# Antibody replacements against a STAS domain protein

The target is a STAS domain-containing protein from Pseudomonadota, possibly one domain of a longer chain. The site spans a helical face and the loops and strands beside it. The binder is an antibody Fv.

Target sequence: MTQNEGNLRVIRQTNQNIVIMEGMLDHEFARSLVPLAEKLTPPIIFDASRVSLITAAGSRVLLAFYQHFGVKPVLLNASPNILDVLKLTGTINYITLANDQPSLLGSTAK

Starting Fv: VH: QVQLQQSGAEVMKPGASVKISCKGTGYGFINYPIEWVKQRPGHGLERIGEINMFFNETNYNEKFRGKATFTADKSSKTAYMQLSSLTSEDSAVYYCARRSSKTKGLGYWGQGTSVTVSS VL: DVLMTQTPLSLPVSLGDQASISCRSSQSLLTLFGKNNLEWYLQKPGQSPKLLIYKASNRASGVPDRFSGSGSGTDFTLKISRVEAEDLGVYYCFQSINLNQTFGGGTKLEIK

H: and L: mark heavy- and light-chain residues, numbered sequentially along each chain; unprefixed residues belong to the target. All structures and binding effects come from a prediction model, not from measurement. Each design is built on, and compared with, the running best.

## Design 1

H:P33Y/L:N98Y/L:L99G is strongly disfavored by the calculation. Originally, H:P33 rests on V71, L:N98 hydrogen-bonds to Y66 through its backbone, and L:L99 lies against Y66, K72, N93 and Y94. The variant cannot be placed reliably. Glycine's lack of a side chain or crowding by the tyrosines could be responsible.

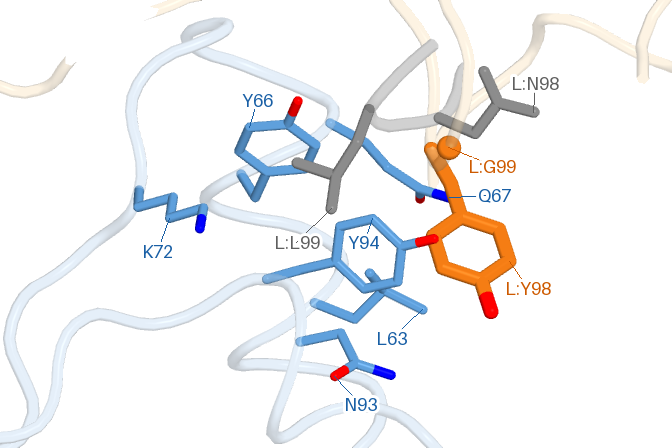
L:L99G and L:N98Y near Y66, K72, N93 and Y94, with old side chains gray, new ones orange and target residues blue. The close-ups each come from a single predicted structure, whose polar contacts are dashed; the discussion ignores those that don't recur across predictions.

## Design 2

With H:N31I/H:N56Y/L:N37R, predicted affinity decreases sharply. Beforehand, H:N31 touches P43, H:N56 has no steady partner, and L:N37 in CDR-L1 hydrogen-bonds to the Q67 backbone. Arginine may be too long for that bond, but no dependable pose emerges to check this.

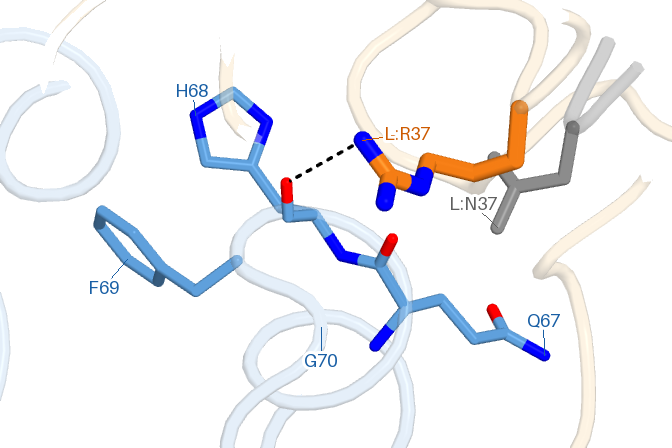
L:N37R beside Q67, H68, F69 and G70.

## Design 3

H:F54R is predicted to boost binding and becomes the running best. This CDR-H2 phenylalanine lay against P43 and L104. Arginine keeps P43 and hydrogen-bonds to Q16 and the N15 backbone, probably because its long stem and polar tip suit this mixed surface. The loss of H:Y32 from P42 and L:L99 from K72 is tolerated.

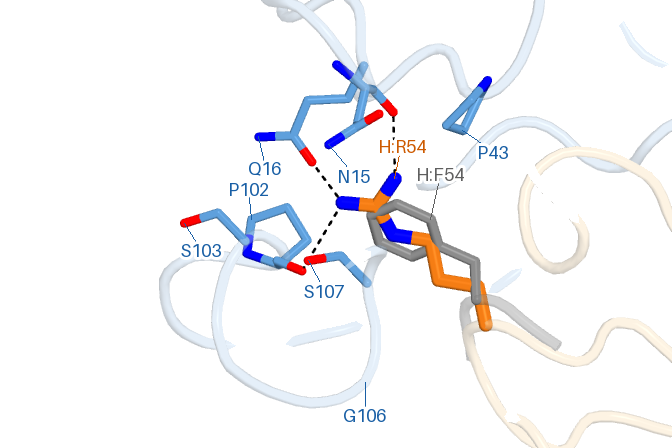
H:F54R with N15, Q16 and P43.

## Design 4

H:E57R is predicted to diminish binding greatly. The CDR-H2 glutamate forms a salt bridge with K72 and a hydrogen bond to T96. Arginine loses both, instead leaning on T96 and bonding to the L97 backbone. Reversing the charge beside a lysine is the likely cost.

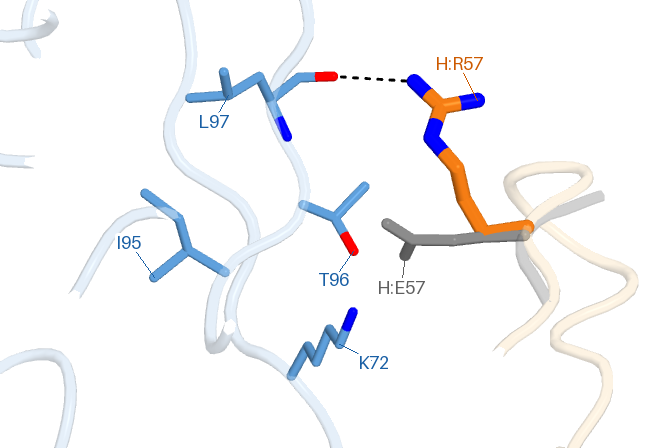
H:E57R near K72, T96 and L97.

## Design 5

The calculation heavily disfavors H:F55M/L:N37F/L:N98L and finds no trustworthy pose. The ring of H:F55 had covered V74 and T96, while phenylalanine at L:37 has no polar group to bond with the Q67 backbone. Leucine displaces the asparagine next to Y94. The individual effects cannot be separated.

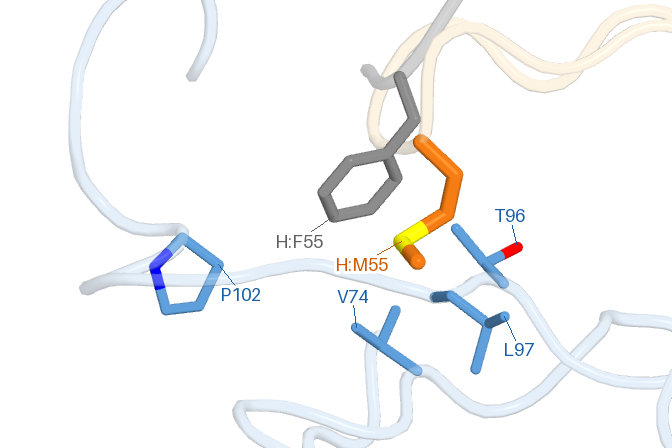
H:F55M, laid onto the earlier design's pose, near V74 and T96.

## Design 6

For H:E35P/L:F33P/L:L99F, predicted affinity decreases steeply, and the binding geometry is uncertain. Proline could hardly cover V34, A37, A64, F65 and H68 as the ring of L:F33 does. H:E35 has no steady target contact, but proline there may distort the antibody, and phenylalanine at L:99 may crowd Y66 and Y94.

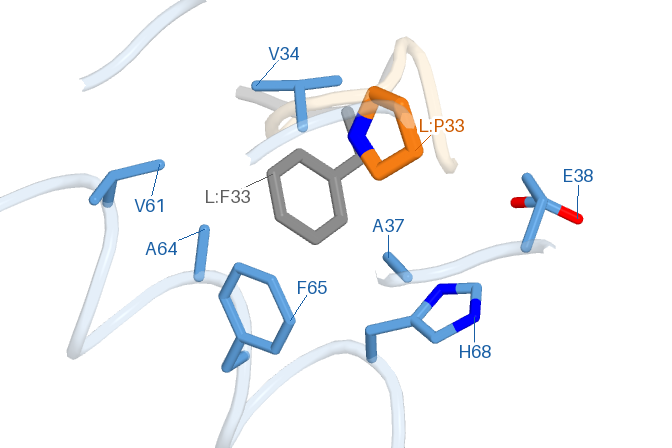
L:F33P facing V34, A37, A64, F65 and H68.

## Design 7

H:F55Y leaves predicted affinity essentially unchanged and is not retained. Both rings lie on V74 and T96, and the added hydroxyl finds no steady partner.

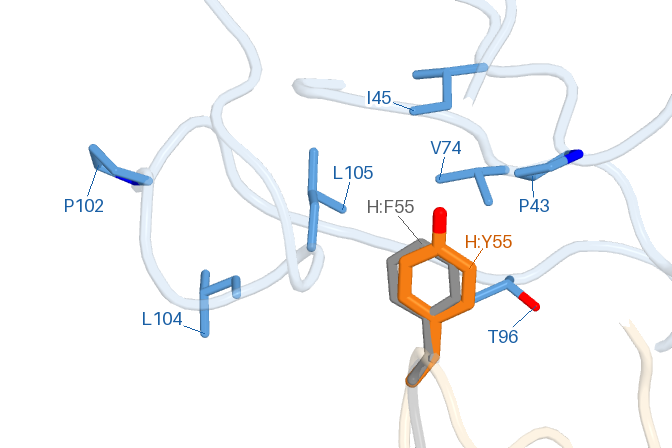
H:F55Y against V74 and T96.

## Design 8

The calculation is indifferent to H:R54I/H:R99L/H:K104N, so design 3 remains the running best. H:I54 gives up the bonds to N15 and Q16 but keeps P43 and reaches L104. In CDR-H3, H:L99 touches G70 as arginine did, while H:N104 keeps F69 and trades packing on H68 for a bond to its backbone. H:F55 also gains A98. Gains and losses may cancel.

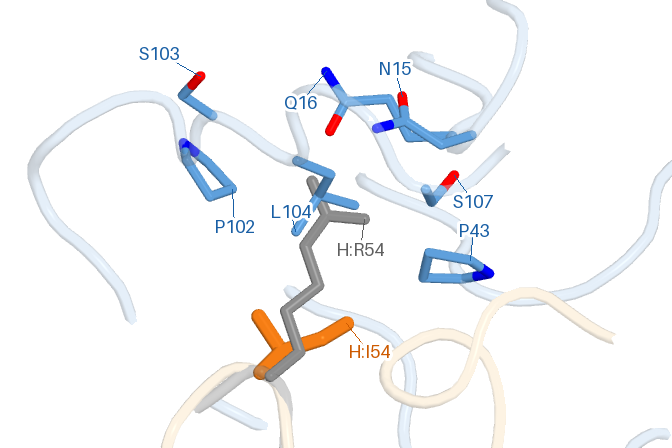
H:R54I near N15, Q16, P43 and L104.

## Design 9

L:K35L has little effect on predicted binding and is set aside. The CDR-L1 lysine forms a salt bridge with E38, whereas leucine only grazes H68. That bridge apparently contributes little, perhaps because it is exposed to water.

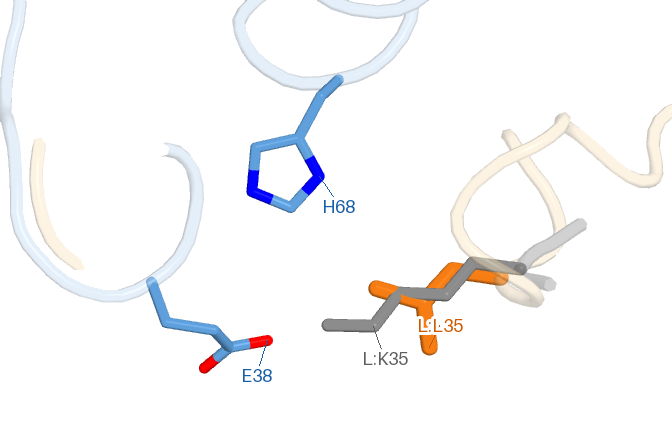
L:K35L with E38 and H68.

## Design 10

With L:K35Q, predicted affinity holds about level, and the running best stands. Glutamine exchanges the E38 salt bridge for a hydrogen bond to H68. Charged, nonpolar and neutral polar side chains all seem acceptable here.

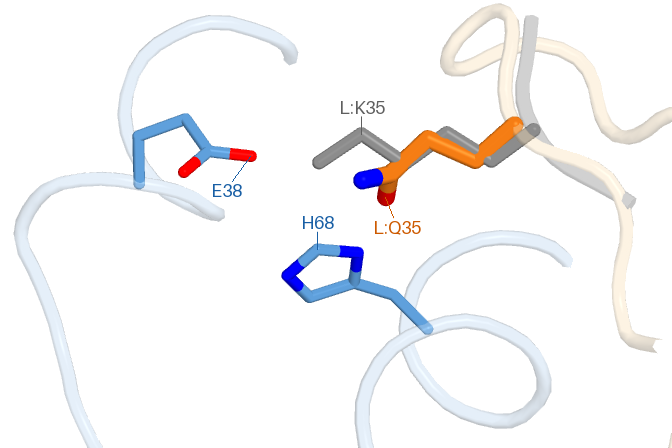
L:K35Q with E38 and H68.

## Design 11

L:K35S/L:I97Y/L:N98T is favored by the calculation and becomes the running best. L:S35 bonds to H68 in place of the E38 bridge. In CDR-L3, L:Y97 stays against Q67 without isoleucine's backbone bond, and L:T98 keeps the backbone bond to Y66 but leaves Y94. Elsewhere, L:T31 gains H68, H:N31 gains N15, H:K104 moves from H68 to T41, and H:P33 leaves V71. The broad tyrosine ring may suit Q67, although no replacement can be credited alone.

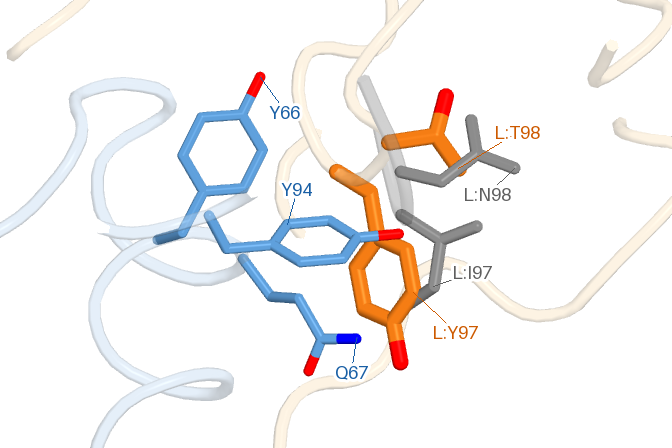
L:I97Y and L:N98T beside Y66, Q67 and Y94.

## Design 12

H:F55S/L:L32H/L:F33L is predicted to diminish binding severely. H:S55 loses I45, V74 and T96, merely brushing L105. L:H32 keeps R60 but loses A64, and L:L33 no longer reaches A37 or F65. The Fv shifts, breaking the H:R54 bond to Q16, and contacts regained elsewhere do not compensate. Removing two aromatic rings plausibly loosens both chains' grip.

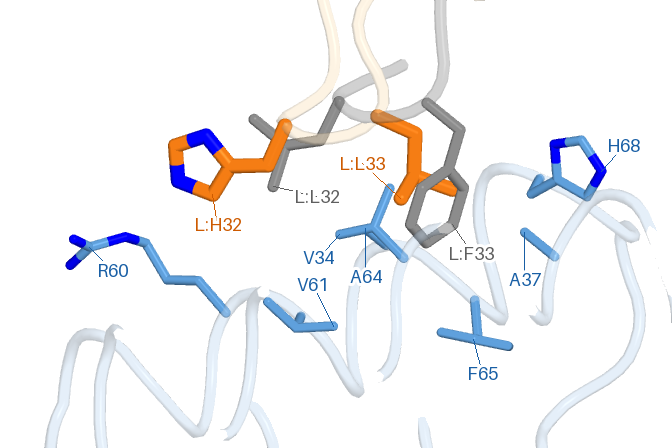
L:F33L and L:L32H near V34, A37, R60, A64, F65 and H68.

## Design 13

With H:F55Y/H:S101N/L:Q101K, predicted affinity increases, giving a new running best. H:Y55 keeps V74 and T96 but loses I45. H:N101 has no steady contact, where serine grazed T41. L:K101 drops glutamine's bond to Y66, keeps the one to the G70 backbone, and now also lies against G70. H:E57 gains packing on K72, while H:K104 leaves T41. Since H:F55Y alone was neutral, the other replacements or the combination may matter, but the contacts offer no clear explanation.

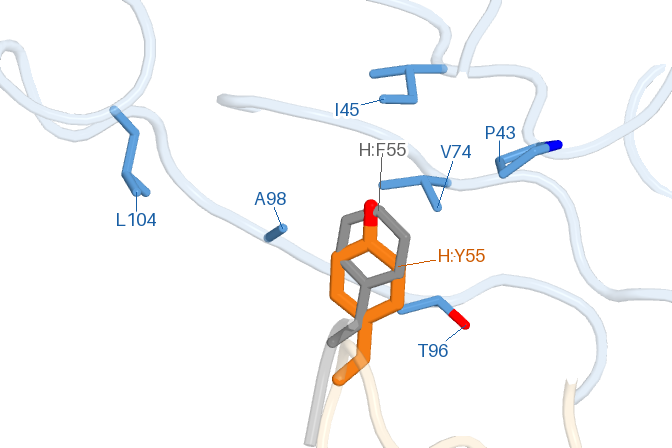
H:F55Y near I45, V74 and T96.

## Design 14

L:S35K/L:Y97I/L:T98N, which restores three starting residues, is strongly disfavored by the calculation. The E38 salt bridge, the L:I97 backbone bond to Q67 and the L:N98 contact with Y94 return. However, the L:Y97 side-chain bond to Q67 and the L:T98 backbone bond to Y66 disappear, and L:T31, L:K35, L:N37 and L:K55 all lose contacts with H68. This suggests that the undone trio helps seat the light chain along Y66–H68.

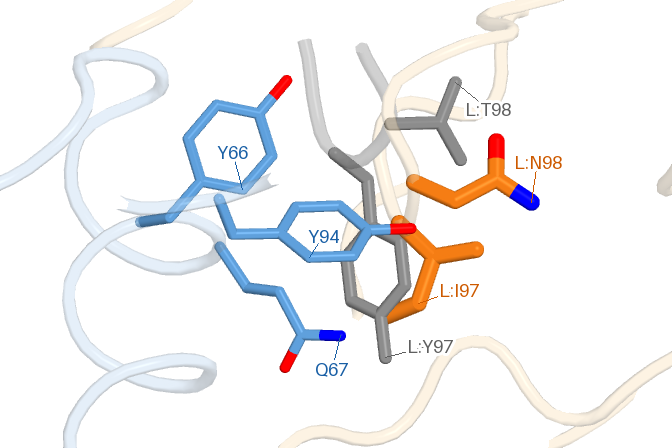
L:Y97I and L:T98N beside Y66, Q67 and Y94.

## The resulting Fv

Design 13 is the overall best, carrying H:F54R/H:F55Y/H:S101N/L:K35S/L:I97Y/L:N98T/L:Q101K. Its interface is modelled with confidence, and its predicted binding is far stronger than the starting design's.

Final Fv: VH: QVQLQQSGAEVMKPGASVKISCKGTGYGFINYPIEWVKQRPGHGLERIGEINMRYNETNYNEKFRGKATFTADKSSKTAYMQLSSLTSEDSAVYYCARRSNKTKGLGYWGQGTSVTVSS VL: DVLMTQTPLSLPVSLGDQASISCRSSQSLLTLFGSNNLEWYLQKPGQSPKLLIYKASNRASGVPDRFSGSGSGTDFTLKISRVEAEDLGVYYCFQSYTLNKTFGGGTKLEIK

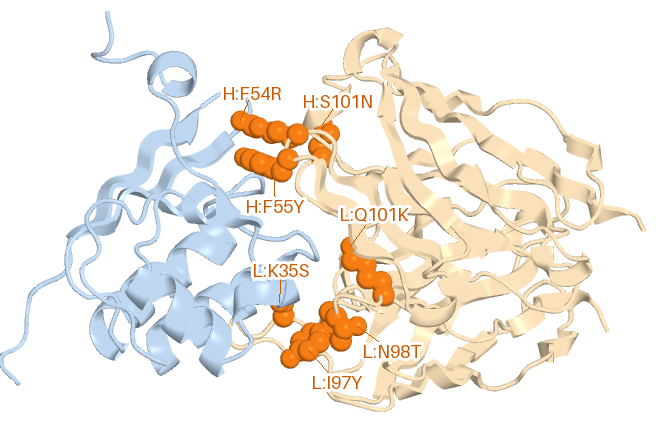
The whole final complex, with the target pale blue, the binder pale orange and side chains that differ from the start as orange spheres.

## What the predictions favor

On the heavy chain, the predictions favor an acid at H:57 facing K72 and T96, arginine over phenylalanine at H:54 near Q16, and either phenylalanine or tyrosine at H:55 over V74 and T96.

On the light chain, they favor the combination of L:S35, L:Y97 and L:T98, which hydrogen-bond to H68, Q67 and Y66 respectively. The best design also has an aromatic L:F33 on the helical patch, a compact amide at L:37 bonding to the target backbone, leucine at L:99 against Y66 and Y94, and lysine at L:101 beside G70. Those four were only varied in groups, so their individual importance is inferred.

The E38 salt bridge appears dispensable. The clearest thing to avoid is a positive charge at H:57. Combinations that remove the ring at H:55 or L:33, enlarge L:37, or replace L:L99 are also strongly disfavored.